Designing a minibinder against a Rhizobium DUF1579 protein

The binder covers a patch of strands and loops on the target, a DUF1579 domain-containing protein from Rhizobium. Leucines and phenylalanines make much of this surface hydrophobic, and arginines add positive charge. The binder, an 82-residue miniprotein, meets it mainly with two helices. All structures and binding effects described here come from computation, not from measurement.

Target sequence: MRVHHIAILLLLPLAYTSEAFPREFFTDLSGKWAGSGQAYLKRLGDVTAGCSVSVSGSSKNAAMNGSCRFLLFRQSLGLTLVKVANNRVTGTYTGARTGPAQLSGTMRGDKLILNVTWGAPVNGDRVAQMVITRTGEDSFEQTVIDKVEGKIRTTSRFSFKRK

Starting binder sequence: VDLENVEMSEEEQEELMDSILDVFDDEGVPVGERIGAFAYLTRHIQLLHALQGPDAPRTPAEIKRVARELLPEYQARVRAAQ

The predicted pose of the binder on its target:
Amino acid sequence: MRVHHIAILLLLPLAYTSEAFPREFFTDLSGKWAGSGQAYLKRLGDVTAGCSVSVSGSSKNAAMNGSCRFLLFRQSLGLTLVKVANNRVTGTYTGARTGPAQLSGTMRGDKLILNVTWGAPVNGDRVAQMVITRTGEDSFEQTVIDKVEGKIRTTSRFSFKRK
Amino acid sequence: VDLENVEMSEEEQEELMDSILDVFDDEGVPVGERIGAFAYLTRHIQLLHALQGPDAPRTPAEIKRVARELLPEYQARVRAAQ
């Protein structure tokens, strides 16, 4: 009787290496996106809006263009970002009623953390923080954090899904 | 006429919004009531633009006059629905 016990293959290929994906934050955001969320407008309160944007990203640059709509109101927006060092980013945002805003900040993992300087005061000063978080391959979130009446709060939160 | 597809310049949109909000400030409308009132007023102004064309309210003074006329109607509708 020639029955060999089949040796159990104890060694499987490395199935656990998937968590270390190289991430090209700007390149990965390329595409067309539909967004929805809320923004705080002085004198009116929190409003619900929908957005449609296109992103063109490369290793060093990103450009986002589109618009948001609240009721019959439409606001065009533009965002340009340039990587100036391995984790440092600068740029501009055109979509605020206060005119062009200046952006500077850092990339950390799935987040882009930007200091915002508005073209004119918003909620009593010209500073805020914008955070763009990749929440999945086909999703990202954008938030703005500002001081309103002496208290820090989220003044804008939009969730985007790839079209 | 497609009332949902009114085209206004960004400047015209700012003037409309600011004029309505000025009325809300003047009349003491609480912030928590402003979204509903704003939606009501803007849809009626949008309707006037579709129906009256160049004769529709456009200047801040004209917008404020219409907003002051419509605001009590909205407030009465809200009270009746409660």

Each trial alters the parent sequence, the best design up to that point. Changes are always in the binder.

1. What does M17F do? Binder M17, in helix 1, lies against target F73. Result: The change is predicted to be tolerated, with no clear gain, and the parent sequence stays. F17 keeps F73 and also reaches target L41 and L44. The site seems to have room for a ring, but touching more residues brings no evident benefit.

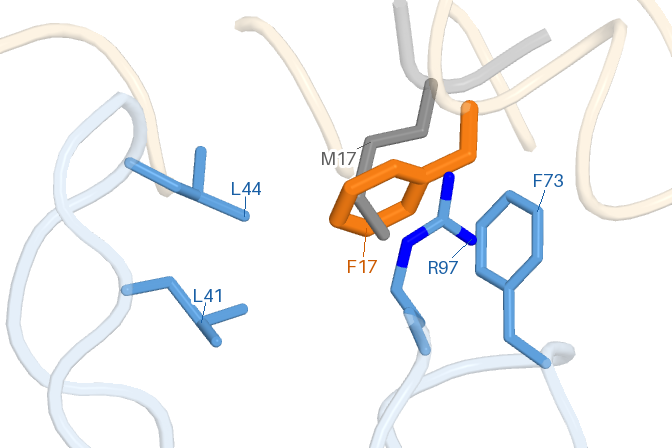
M17F near target L41, L44, F73 and R97, with the old side chain gray, the new one orange and target residues blue. Throughout, dashed lines are the polar contacts of just the one model drawn; the text follows the consensus of the predictions, so the two can differ.

2. How does R34A fare? Binder R34, in helix 2, hydrogen-bonds to the backbone of target R43 and rests against L44. Result: The variant is a far poorer predicted binder and is dropped. A34 only grazes those residues, and new contacts from binder E10 and V31 do not compensate. Alanine probably lacks both the reach and the polar tip that suit this spot.

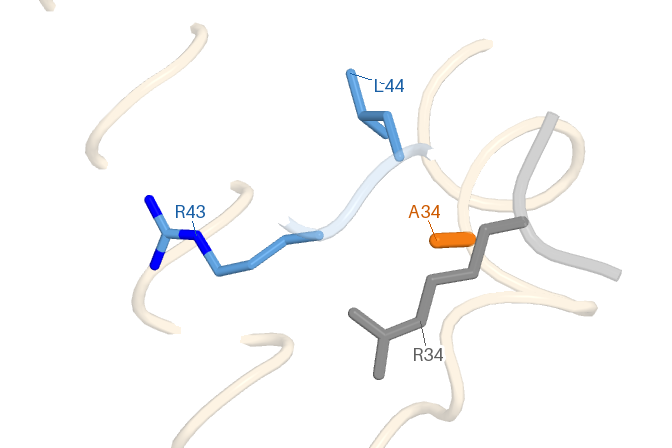
R34A beside target R43 and L44.

3. What follows from D25M? Binder D25, in helix 1, forms a salt bridge with target R43. Result: Predicted binding is essentially unchanged, so D25 stays. M25 lies along R43, while binder D18 gains a salt bridge to it. With D22 also nearby, the helix may have enough acidic groups to spare one.

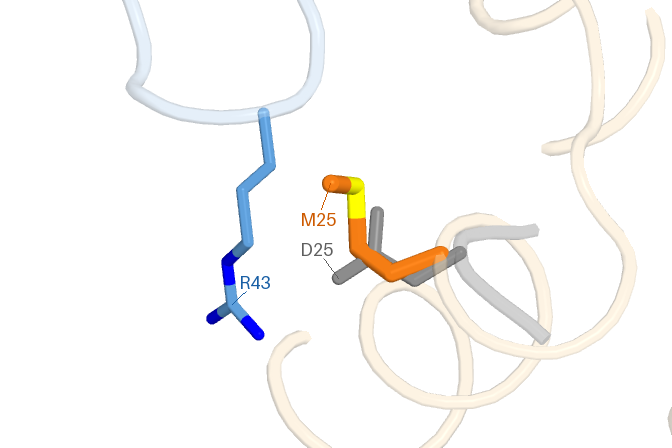
D25M beside target R43.

4. What is the effect of A39S? Binder A39, in helix 2, touches target L71. Result: Serine is predicted to be tolerated but offers no advance, and it is not kept. S39 still meets L71, and binder L3 picks up target L72. The similar size of the two side chains probably explains the even outcome.

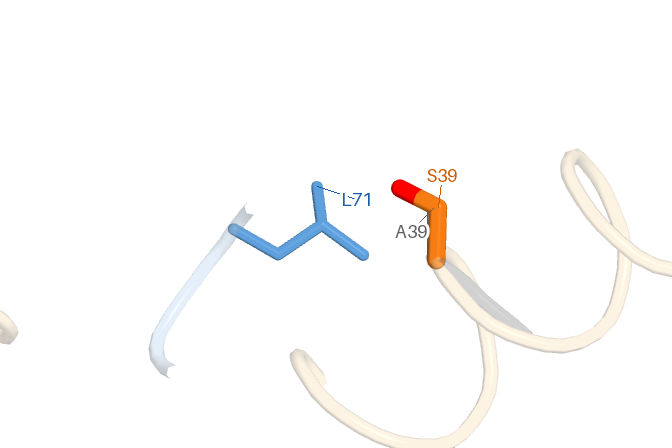
A39S beside target L71.

5. How does R34V compare with the parent sequence? It replaces the binder arginine that bonds to the target's R43 backbone and leans on L44. Result: The change is predicted to be severely damaging and is discarded. V34 keeps L44 but cannot make the hydrogen bond, and binder I35 loses target V47. As with alanine, a short nonpolar side chain appears to be a poor substitute here.

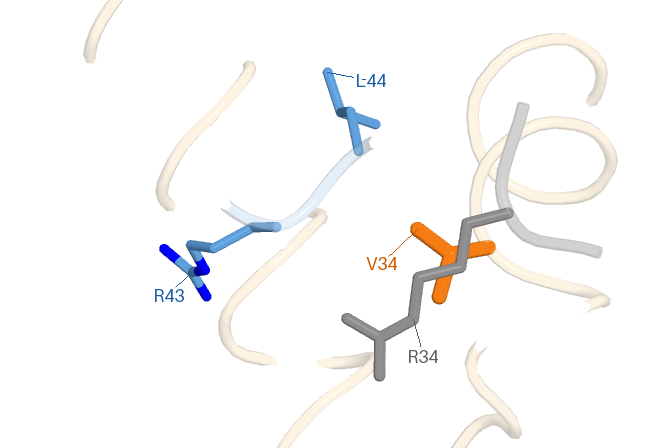
R34V beside target R43 and L44.

6. What happens with L21Y/F38I? Binder L21, in helix 1, touches target R43 and L44, and its backbone hydrogen-bonds to R43. Binder F38, in helix 2, sits among target L44, F70, L71 and F73. Result: This pair gives a poorer predicted binder and is set aside. Y21 keeps both neighbors but loses the hydrogen bond, while I38 retains only F73. A looser fit in the hydrophobic center is plausible, though neither change is tested alone.

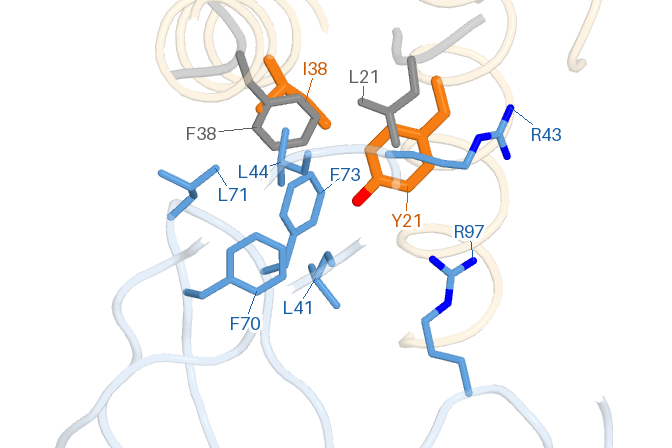
L21Y/F38I among target residues including R43, L44, F70, L71 and F73.

7. What does Q46F do? Binder Q46, in helix 2, rests against target L72. Result: The variant is a better predicted binder and becomes the parent sequence. F46 touches both L72 and F73, and its ring probably covers these hydrophobic side chains better than a polar amide can. Binder L3 also gains L72, and E10 gains contacts with target S76, including a hydrogen bond to its backbone.

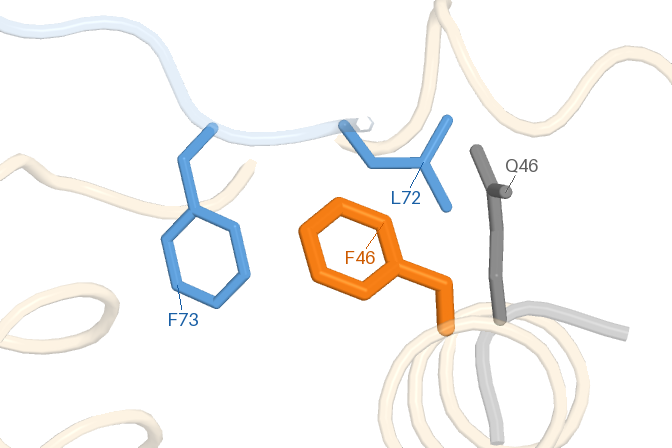
Q46F beside target L72 and F73.

8. How does E10P/A39F fare? Binder E10, in helix 1, now touches target Q75 and S76 and hydrogen-bonds to S76, while binder A39 touches L71. Result: The pair is predicted to be damaging and is not adopted. P10 makes no lasting contact with the target, and F39 still meets only L71. Proline may disturb the start of the helix, or the large ring may crowd its site; the trial cannot separate these possibilities.

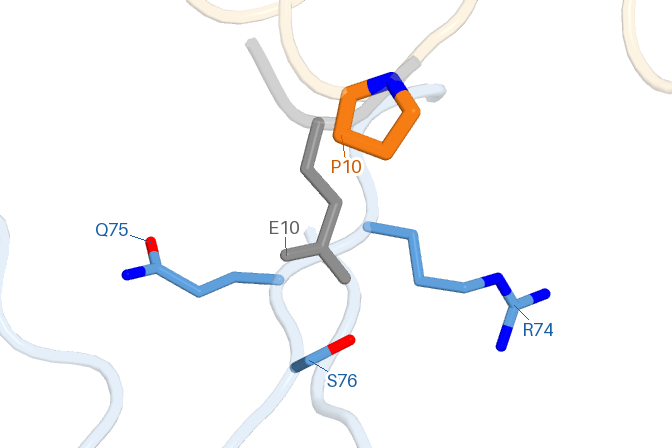
E10P near target R74, Q75 and S76.

9. What follows from R34Q/F38I? Binder R34 bonds to the target's R43 backbone and touches L44, and binder F38 contacts L44, F70, L71 and F73. Result: Together the changes are predicted to be tolerated, and the parent sequence stands. Q34 only brushes L44, while I38 keeps all its neighbors except F70. Binder E4 gains target R69 and R74, and D18 pairs with R43, perhaps offsetting these and a few other lost contacts. The hydrogen bond from position 34 is thus dispensable in this setting. Glutamine's length and polarity may suit the site better than alanine or valine, but the parent sequence also differs from those trials.

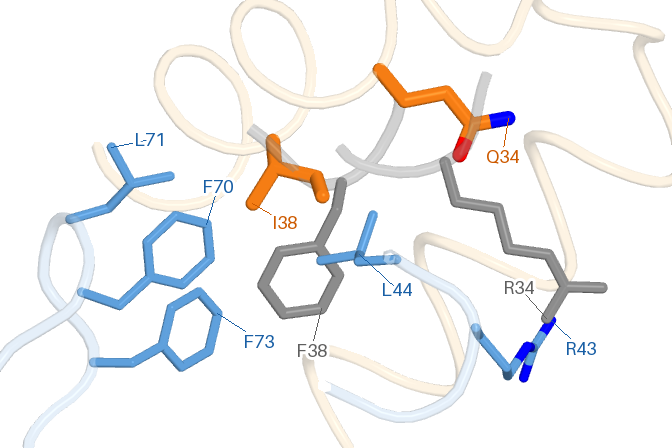
R34Q/F38I near target R43, L44, F70, L71 and F73.

10. What is the effect of I35A/F46D? In helix 2, binder I35 contacts target L44, V47 and F70, and F46 covers L72 and F73. Result: The variant is a poorer predicted binder, so both old residues stay. A35 hardly reaches the target, D46 keeps only L72, and binder E10 loses S76. Both changes remove hydrophobic surface, a likely cause, although their shares are unknown.

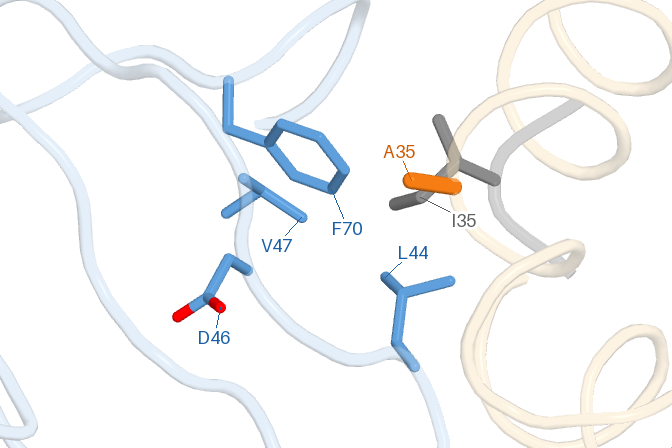
I35A near target L44, D46, V47 and F70.

11. What does M17F do with F46 present? In this parent sequence, binder M17 touches target F70, F73 and R97. Result: The change is again predicted to be neutral and is not carried forward. F17 adds target L44, but binder F46 loses F73. Either hydrophobic side chain seems adequate at position 17.

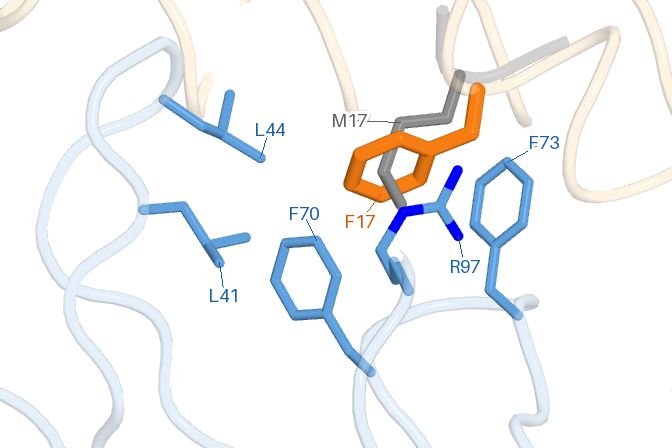
M17F among target L41, L44, F70, F73 and R97.

12. How does V31L fare? Binder V31, in helix 2, makes only glancing contact with target K42, L44 and G45. Result: Leucine is predicted to be tolerated without clear benefit, and V31 remains. L31 settles against L44 and G45. This spot may be too peripheral for closer contact to matter.

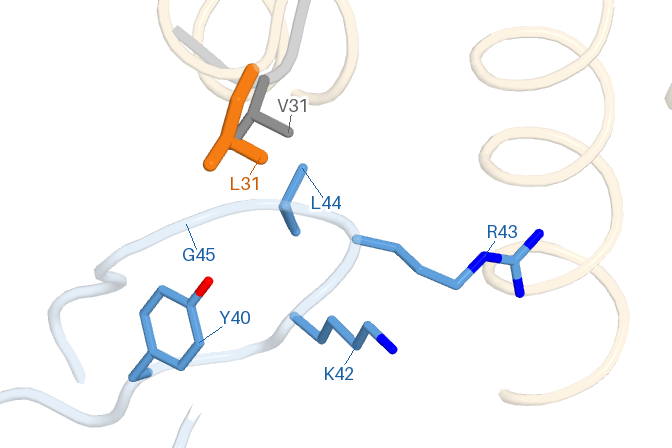
V31L near target K42, R43, L44 and G45.

13. What happens with L3F? Binder L3, in the N-terminal loop, leans on target L72. Result: The change is predicted to be damaging and is rejected. F3 has no persistent contact with the target. The larger, stiffer ring may not fit where leucine does, leaving L72 less covered.

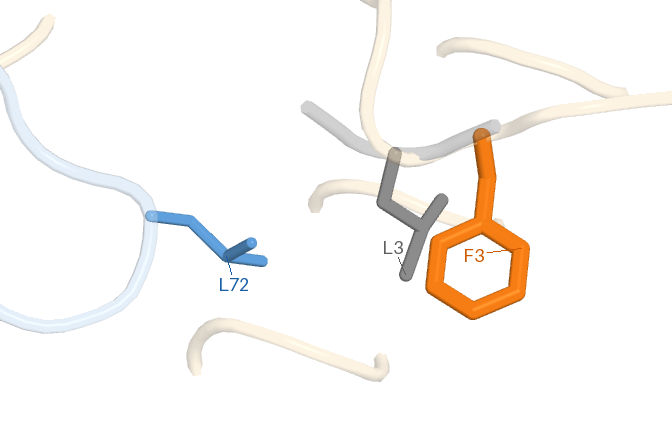
L3F near target L72.

14. What follows from Q13M/L21D? Binder Q13, in helix 1, touches target F73 and hydrogen-bonds to the R74 backbone. Binder L21 lies against R43 and L44 and bonds to R43 through its own backbone. Result: The variant is a far poorer predicted binder and is dropped. It cannot be placed reliably on the target, so its contacts are unknown. Methionine cannot reproduce the amide's hydrogen bond, and aspartate would bring a charge next to L44; either or both could be responsible.

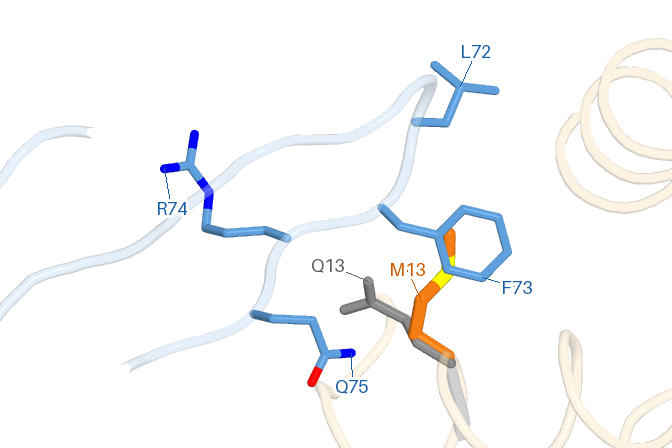
Q13M, overlaid on the parent sequence's pose, near target L72, F73, R74 and Q75.

15. What does E10Q/T42S do? Binder E10 touches target Q75 and S76 and hydrogen-bonds to S76, and binder T42, in helix 2, touches F73. Result: The pair is predicted to be advantageous and is kept. Q10 retains only Q75, S42 still meets F73, and binder E4 gains a salt bridge with target R69. That bridge may help, but the local contacts do not explain the gain, and neither change can be credited alone. Since the S76 bonds disappear here too, their loss is a doubtful explanation for trials 8 and 10.

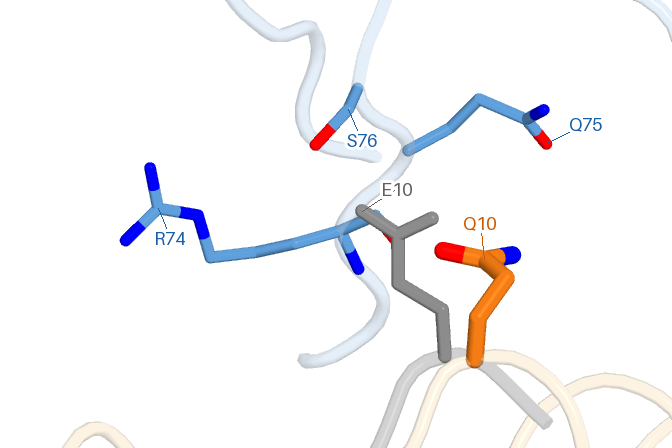
E10Q near target R74, Q75 and S76.

The best design overall carries E10Q/T42S/Q46F. It is a far better predicted binder than the start, and its interface is modelled with confidence.

Final binder sequence: VDLENVEMSQEEQEELMDSILDVFDDEGVPVGERIGAFAYLSRHIFLLHALQGPDAPRTPAEIKRVARELLPEYQARVRAAQ

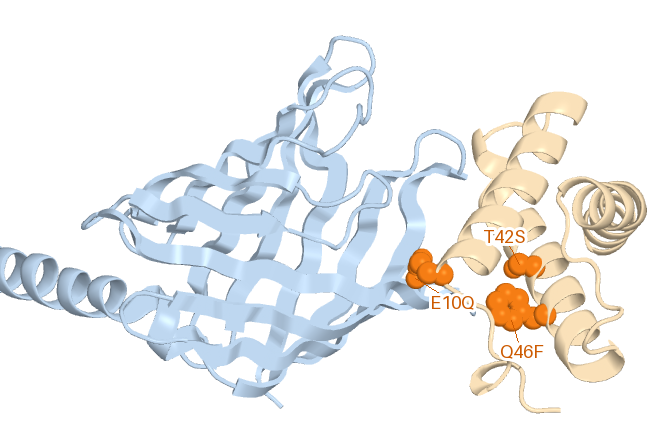
The final complex, with the target pale blue, the binder pale orange and side chains that differ from the start as orange spheres.

What does this target want from a binder? The predictions favor hydrophobic cover for target L44, V47 and the stretch from F70 to F73. Binder L3, L16, M17, L21, I35, F38 and F46 supply most of it, with small side chains at 39 and 42. Phenylalanine at 46 is the one gain traced to a single change, whereas extra bulk at 17 or 31 is neutral.

Around this center, the favored design bonds to the target backbone through Q13 and R34, and places a neutral glutamine at 10. Its acidic residues meet target arginines: E4 with R69, E14 and D18 with R97, and D22 and D25 with R43, though D25 is replaceable.

The predictions argue against alanine or valine at 34 and phenylalanine at 3. They also disfavor L21Y/F38I, E10P/A39F, I35A/F46D and especially Q13M/L21D, each judged only as a pair.